Designing a minibinder against a DUF4180 domain-containing protein

The binder covers a mostly helical surface, bordered by short loops, on a DUF4180 domain-containing protein from Thermotogae. This surface mixes hydrophobic side chains with polar and charged ones. The binder is an 87-residue miniprotein that presents several strands and a helix to it.

Target sequence, possibly one domain of the full protein: MRIIDSETGKICVFDEIEAPFADAQSLLDGISDYVYEGCTNFVFNKEHFPEEFYNLKTGLAGEILQKMTNYRLRIAIVGDFSGIQSRSLNAFILESNRGSQNFFVSTEEEAIQKLSGQSIQR

Starting binder: GKKTLKLKVILIDDGKYTLLDEVEIEVEKDDSNDEVVAKVLAAAKKVVKEKGVSPNIILAGQTTEDGKSFHIFYNIDDDNLIKVDIN

Predicted starting complex, target first:
């Protein structure tokens, strides 16, 4: 786990976790010490979330991402999103990347860039 | 005090954006983010139901500083997404 300073706050980059985050509480428990250390931006890998997260109708993505928003915490997820067949998930990823709150990107460098210098246009 | 939110409820279907309705809602200035989200969700569900769209709604973001955030709502039929823009 690495901490990067930026103009938008500290970015905590998670390389490995013990198990995928099964709900919003497990995510909050896993990041709480780093929130205390001042991190407001978090980078995870795609596999840090279970397959249910990427099936929007389970509601898991909404539960987790809304909780992050409520605590004013931002998230970027790094992975290969190019093969997704769900049109609603693809639209969700596209709209999320156009926003400023949560990002789905292909590289860690892009994740850090999005969290560091994000446009606030809407 | 009270604050008025202007919502654009938008259907996204295969990259096509369709404005379903524009509505205004009132929230309390001291409402928590959860309370605001609940009020936005209720208004969006009403619009979606009135337009004959069968929604499961996912709210994907809101910021309280410097900019506007929008809420992304998901329609569970796997082909459609509901987006709510807050102005």
């Amino acid at each position: 786990m690495r901490i990067i300073d930026s103009e938008t706050g500290k970015i905590c980059v998670f390389d490995e976790i013990e198990a995928p985050f099964a709900d919003a509480q497990s995510l909050l428990d896993g990041i709480s010490d780093y929130v205390y250390e001042g991190c407001t931006n978090f980078v995870f890998n795609k596999e840090h979330f279970p397959e249910e997260f990427y099936n929007l109708k389970t509601g898991l993505a909404g539960e987790i991402l809304q909780k992050m928003t409520n605590y004013r915490l931002r998230i970027a997820i790094v992975g290969d999103f190019s093969g997704i067949q769900s049109r609603s998930l693809n639209a969700f990823i596209l709209e999320s990347n156009r926003g400023s709150q949560n990002f789905f990107v292909s590289t860690e460098e892009e994740a850090i860039q999005k969290l560091s210098g994000q446009s606030i246009q809407r | 005090g009270k604050k008025t939110l202007k919502l654009k409820v938008i259907l996204i279907d295969d990259g096509k954006y369709t404005l379903l309705d524009e509505v205004e809602i009132e929230v309390e200035k001291d409402d928590s983010n959860d309370e605001v989200v609940a009020k936005v969700l209720a208004a969006a569900k009403k619009v979606v139901k009135e337009k004959g769209v069968s929604p499961n709604i996912i709210l994907a973001g809101q910021t309280t500083e410097d900019g506007k955030s929008f809420h992304i709502f998901y329609n569970i039929d796997d082909d459609n997404l509901i987006k709510v823009d807050i102005n």

Nothing here is measured in a laboratory: every structure and every outcome is a computed prediction. Each candidate makes a few swaps in the working design, meaning the best binder so far, and is compared with it. Swaps always refer to binder positions.

1. N33E/I58Q comes out far ahead of the starting binder in the prediction and becomes the working design. In the binder's helix, Asn33 rests against target Asn70, whereas Glu33 forms a salt bridge with target Arg72. On strand 3, Ile58 packs against target Leu56, whereas the amide of Gln58 hydrogen-bonds to the backbone of target Leu56 and Lys57. The binder also shifts, adding contacts with target Gln66, Thr69 and Gly99, so neither swap can take sole credit.

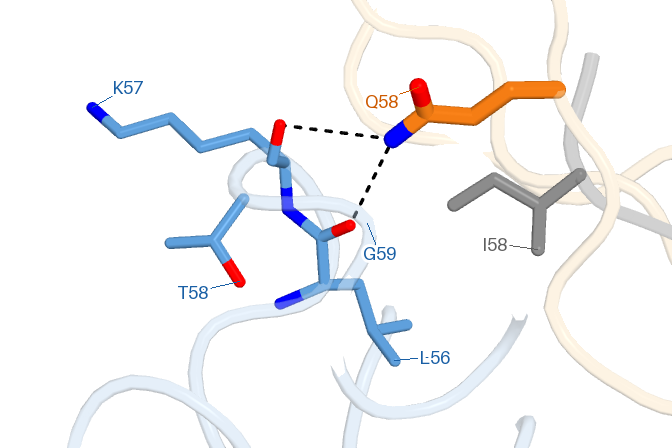
I58Q near target Leu56, Lys57, Thr58 and Gly59, with the old binder laid onto the new pose, the old side chain gray, the new one orange and target residues blue. In every panel, a dashed line is a polar contact in that particular model; some don't hold up in repeat predictions, and the text doesn't count them.

2. E33L/Y74M is predicted to weaken binding greatly. Leu33 trades the salt bridge for packing against target Thr69 and Asn70. On strand 4, the ring of Tyr74 lies against target Leu56, Lys57 and Ser88, while the flexible Met74 finds no lasting partner. Binder Gln58 also loses its backbone hydrogen bonds. Removing the ring is a plausible cause, though it is not isolated.

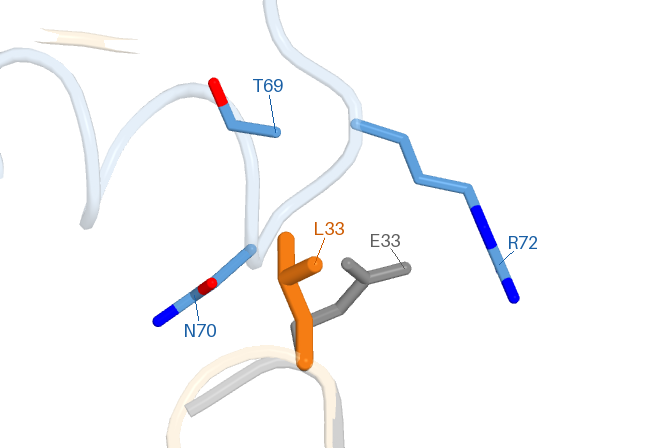
E33L beside target Thr69, Asn70 and Arg72.

3. With E33L/I72M/L81M, the candidate comes out behind in the prediction. Leu33 gives up the salt bridge and only grazes the target. Met72 on strand 4 keeps the isoleucine's contact with target Phe92 and adds Glu95, while Met81 on strand 5 keeps target Phe92 but exchanges Ala91 for Ser88. The cost may lie in the lost charge pair or in replacing branched side chains with more flexible ones.

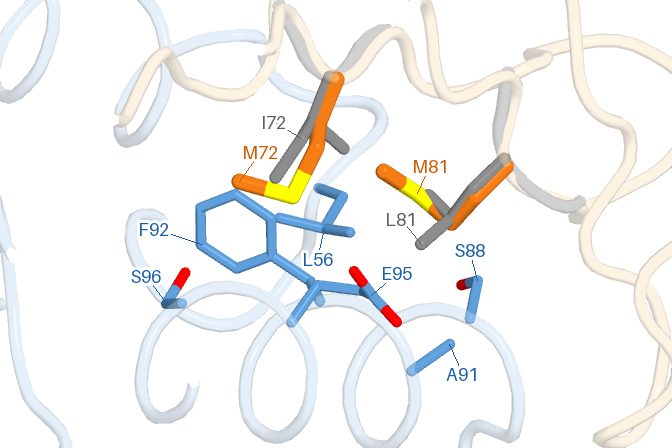
L81M and I72M around target Ser88, Ala91, Phe92 and Glu95.

4. D14T/V37I/I72A is predicted to destabilize the complex severely. In a binder loop, the salt bridge from Asp14 to target Arg87 becomes a hydrogen bond from Thr14. Ile37 sits more fully against target Gln66, which loses its hydrogen bond with binder Asp34. Ala72 still meets target Phe92, but a methyl group presumably covers that ring less well than isoleucine does.

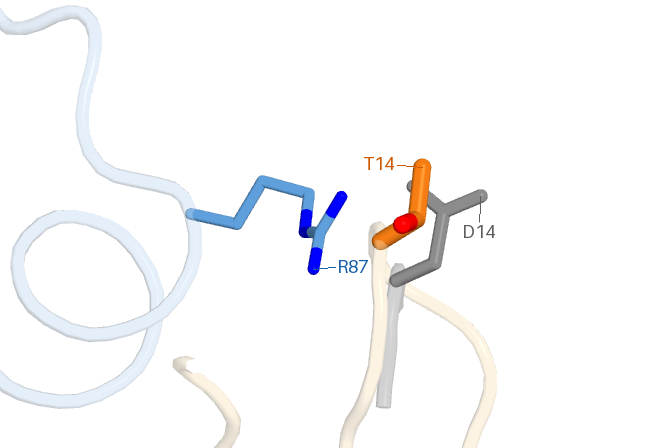
D14T next to target Arg87.

5. The pair Y17L/Y74I falls far behind in the prediction. Tyr17 on strand 2 both packs against target Glu95 and hydrogen-bonds to it, and Leu17 does neither. Ile74 likewise fails to hold the patch formed by target Leu56, Lys57 and Ser88. Hydrophobic character alone seems a poor substitute for a tyrosine's reach and shape in at least one of these places.

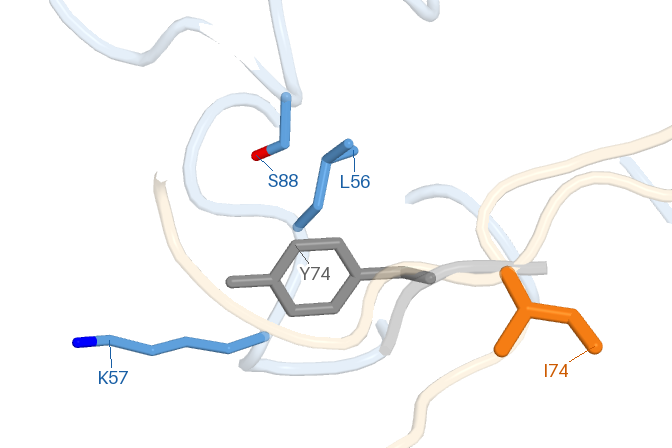
Y74I with target Leu56, Lys57 and Ser88.

6. For I12H/D14Q/Y74W, predicted binding is much weaker. The swaps replace Ile12, which leans on target Glu95 from strand 1, remove the charge that pairs with target Arg87, and enlarge the ring at binder position 74. The candidate cannot be placed reliably on the target, so no new contacts are available to explain the loss.

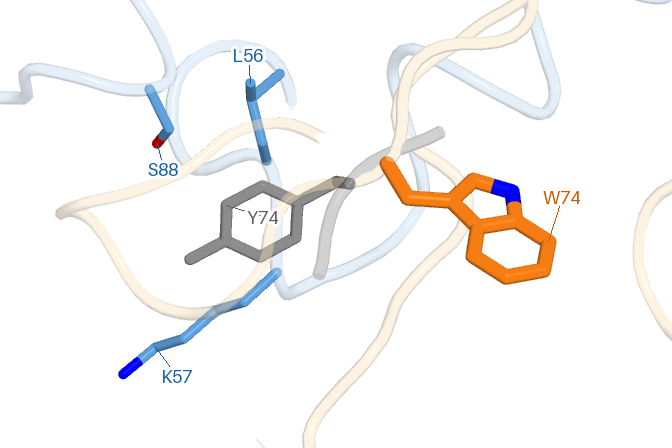
The Y74W swap and target Leu56, Lys57 and Ser88.

7. Q58T/T63G/T64I comes out about level in the prediction and is not carried forward. Thr58 loses the glutamine's hydrogen bonds, and Gly63 loses those from Thr63 to the backbone of target Ser100 and Gln101. Ile64 preserves the main-chain pairing with target Ser100, which needs no side-chain hydroxyl. Either the lost bonds matter little, or new contacts compensate, among them a backbone hydrogen bond between binder Ala60 and target Gly62.

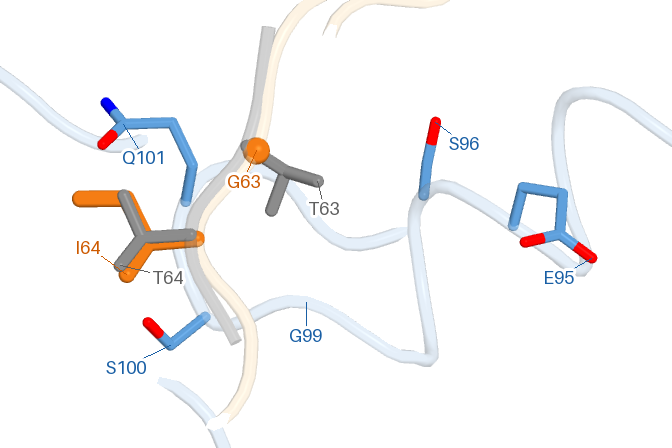
T64I and T63G along target Gly99, Ser100 and Gln101.

8. E65D/L81Y is predicted to destabilize the complex greatly. In the working design, Glu65 on strand 3 forms a salt bridge with target Arg98, and Leu81 fits against target Ala91 and Phe92. Aspartate has less reach and tyrosine may be too bulky, but without a trustworthy model of this complex both ideas remain conjecture.

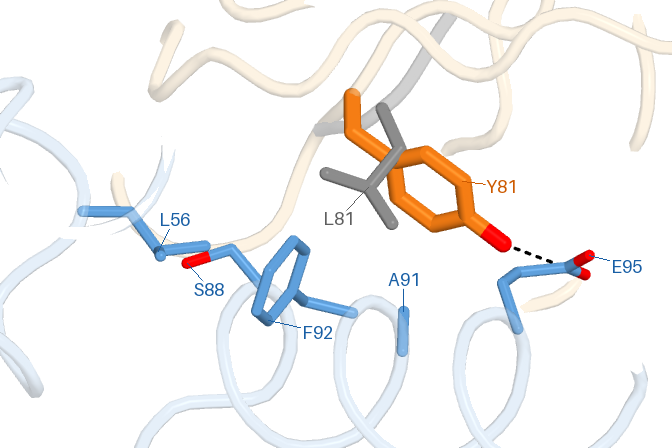
L81Y near target Leu56, Ser88, Ala91 and Phe92.

9. The prediction puts E65A/Y74W far behind. Ala65 cannot pair with target Arg98, and Trp74 makes none of the tyrosine's contacts. The binder moves, losing hydrogen bonds to target Gln66 and Leu56. An aromatic ring as such may therefore not suffice at position 74, although the missing salt bridge could contribute too.

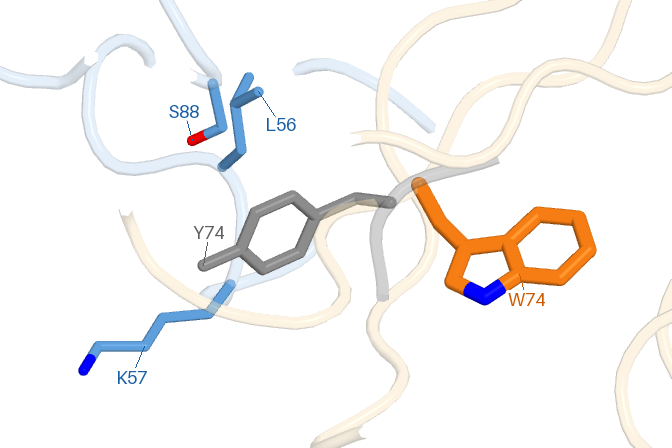
Y74W shown with target Leu56, Lys57 and Ser88.

10. E33N/I72L leaves predicted binding about the same, and the working design stays. Asn33 replaces the salt bridge to target Arg72 with a hydrogen bond to target Asn70. Leu72 maintains the packing against target Phe92 and also reaches Glu95. This suggests that the salt bridge is dispensable and that binder position 72 accepts another branched hydrophobic residue of equal size.

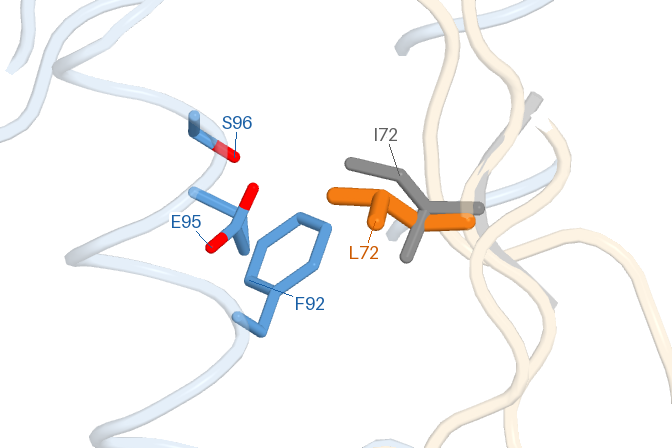
I72L beside target Phe92, Glu95 and Ser96.

11. D34E/E65W/D79F is predicted to weaken binding sharply. In the helix, Asp34 hydrogen-bonds to target Gln66 and Asn70; the longer Glu34 keeps Asn70 but pairs with target Lys67. Trp65 touches target Arg98 without a salt bridge, and Phe79 on strand 5 trades a hydrogen bond to target Ser88 for packing against Arg87. Binder Ile72 also loses target Phe92, and the new contacts apparently do not repay these losses.

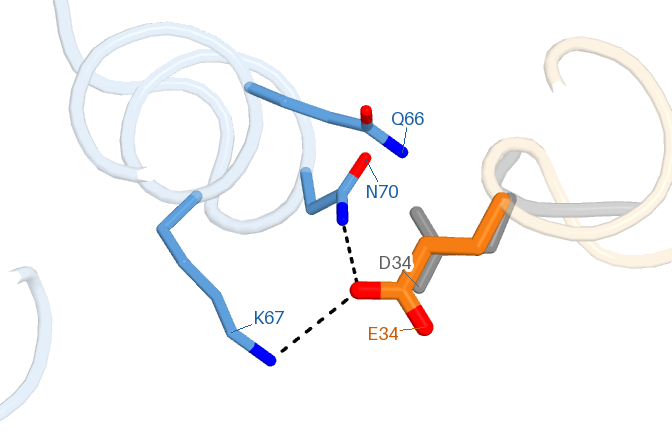
D34E with target Gln66, Lys67 and Asn70.

12. Next is T63Y/I72K, which comes out far behind in the prediction. Tyr63 hydrogen-bonds to target Glu95 instead of the backbone of Ser100 and Gln101, and binder Thr64 loses its main-chain pairing with that loop. Lys72 gains a hydrogen bond to target Ser96 but brings a charge alongside Phe92. Crowding the loop and partly burying a charge are both plausible costs.

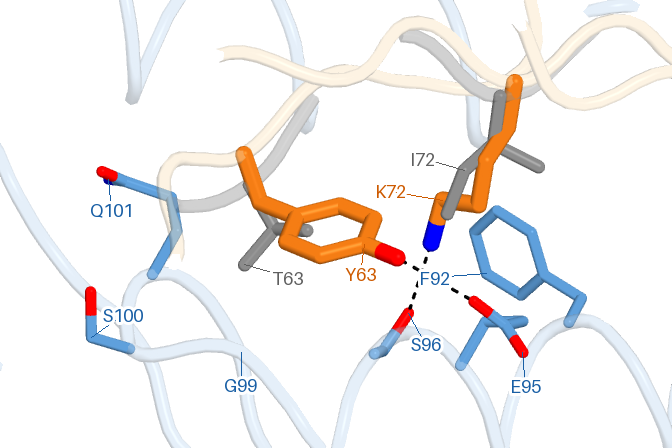
T63Y and I72K among target Phe92, Glu95, Ser96 and Ser100.

13. D34K/G61A/L81S is predicted to destabilize the complex heavily. Lys34 reverses the charge of the partner of target Gln66 and Asn70, Ala61 adds a methyl group on strand 3 near target Phe92, and Ser81 puts a small polar group where leucine covers target Ala91 and Phe92. No dependable binding arrangement emerges, so contacts cannot separate these effects.

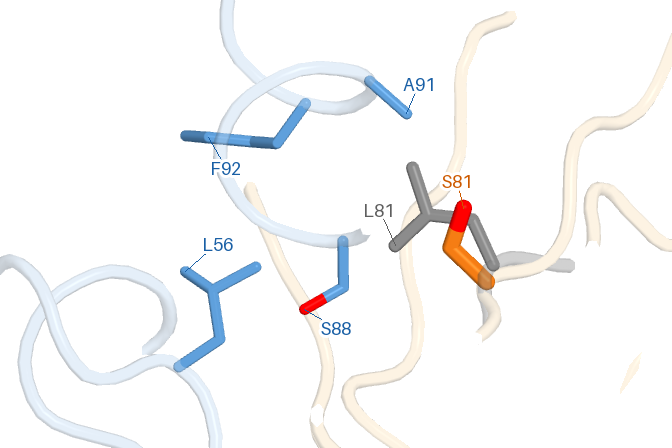
L81S near target Leu56, Ser88, Ala91 and Phe92.

14. E33N/L59Y/T63S is predicted to strengthen binding, and all three swaps enter the working design. Asn33 again hydrogen-bonds to target Asn70. On strand 3, Leu59 contacts target Gln66, while Tyr59 also extends over target Gly62, where the absence of a side chain leaves room for a flat ring. Ser63 keeps the threonine's hydrogen bonds to the target loop, and binder Phe70 now meets target Gly99. The broader packing of Tyr59 is an attractive explanation, but that swap is not tested alone.

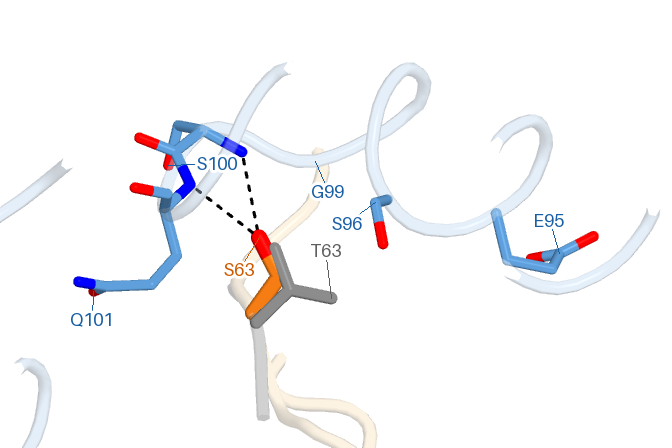
T63S alongside target Gly99, Ser100 and Gln101.

15. Q58Y/E65K/K83N roughly ties with the new working design in the prediction and is set aside. Tyr58 has no persistent contact, and Lys65 only brushes target Arg98. On strand 5, Asn83 replaces the salt bridge to target Glu95 with a hydrogen bond and removes a positive charge near target Arg98. That relief may offset the losses, or these polar contacts may simply contribute little.

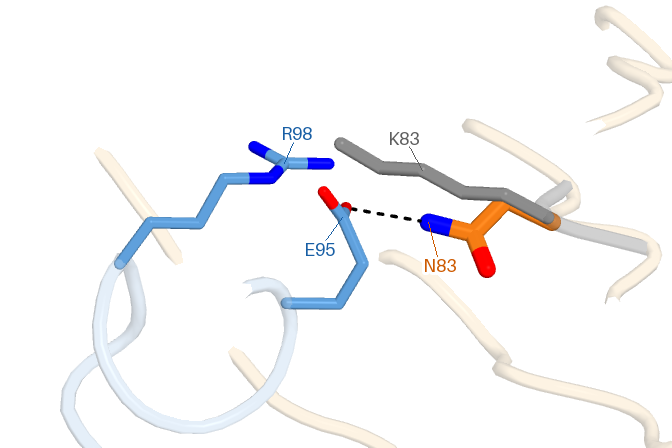
K83N with target Glu95 and Arg98.

16. With Y17N/I72K/L81M, predicted binding weakens greatly. Asn17 loses the tyrosine's hold on target Glu95, while Lys72 leaves target Phe92 and forms a salt bridge with Glu95. Met81 retains the leucine's partners, but the whole binder shifts. A new charge pair seems unable to make up for the packing lost at positions 17 and 72.

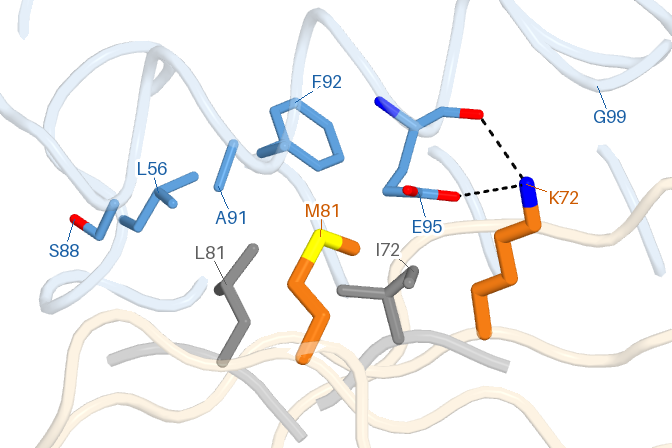
L81M and I72K around target Ala91, Phe92 and Glu95.

17. D14F/G61Q/I72L makes no clear difference in the prediction, so the working design is kept. Phe14 lies against target Arg87, and binder Asp13 takes over the salt bridge. Where Gly61 hardly reaches the target, Gln61 packs against its Leu65 and Phe92 and hydrogen-bonds to its Ser96 and Asn102. Leu72 keeps target Glu95 but loses Phe92, so gains and losses may cancel.

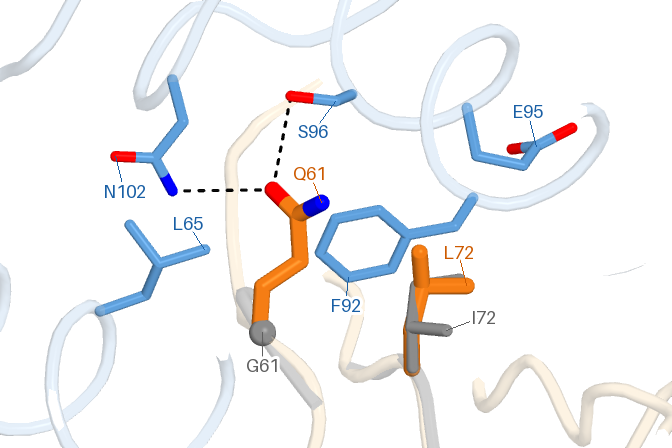
G61Q and I72L among target Leu65, Phe92, Glu95, Ser96 and Asn102.

18. I12F/G61Y comes out far behind in the prediction. Phe12 spreads from target Glu95 onto Ala91 and Leu94, and Tyr61 reaches target Leu65, Phe92, Ser96, Gln101 and Asn102. Binder Ile72, however, parts from target Phe92. Since that contact also disappears in candidate 17 without penalty, the contacts do not fully explain the result; the two rings may crowd the interface.

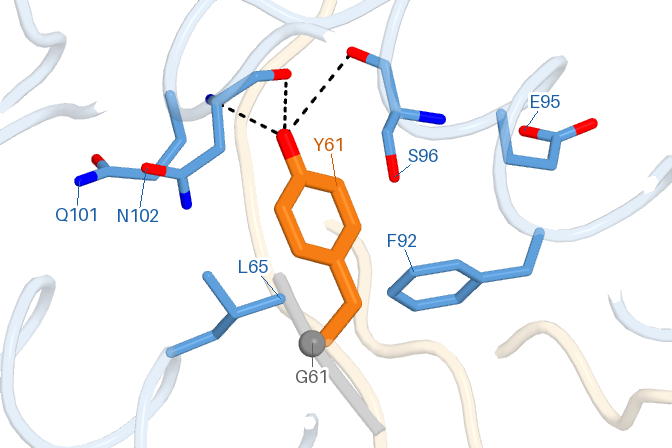
G61Y with target Leu65, Phe92, Ser96, Gln101 and Asn102.

The best design overall is candidate 14, which comes out far ahead of the start in the prediction and has a confidently modelled interface. It carries I58Q/L59Y/T63S, position 33 having returned to asparagine.

Final binder: GKKTLKLKVILIDDGKYTLLDEVEIEVEKDDSNDEVVAKVLAAAKKVVKEKGVSPNIQYAGQSTEDGKSFHIFYNIDDDNLIKVDIN

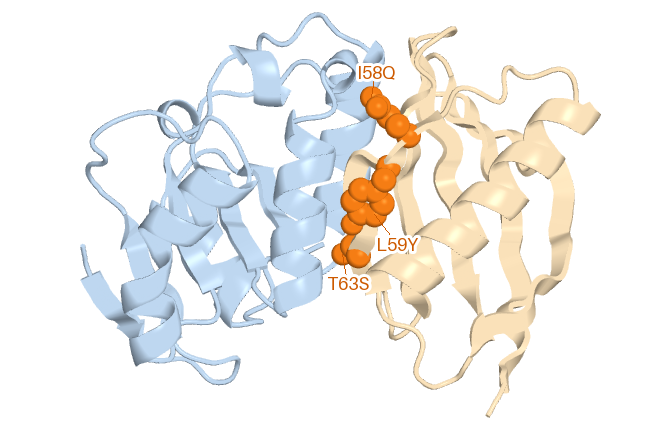
The whole final complex, with the target pale blue, the binder pale orange and side chains that differ from the start as orange spheres.

Because the swaps come in groups, what this target wants at each position is an inference. The predictions favor a hydrophobic center of moderate bulk: binder isoleucine or leucine at 72 and leucine at 81, around target Phe92. They favor flanking it with binder Tyr74 against target Leu56, Lys57 and Ser88, and binder Tyr17 and Ile12 against target Glu95. Every candidate that replaces either of these tyrosines falls far behind.

Around this center, the predictions favor binder Asp34 facing target Gln66 and Asn70, asparagine or glutamate at 33, tyrosine at 59 over target Gly62, and an acidic residue near target Arg87. A small residue at binder position 63 goes with intact backbone pairing to target Ser100. Binder positions 58, 65 and 83 appear more forgiving, and 61 accepts glycine or glutamine. The changes to avoid, on these predictions, are lysine or alanine at 72, serine or tyrosine at 81, large rings at 61 or 63, and replacement of Asp34, Tyr17 or Tyr74.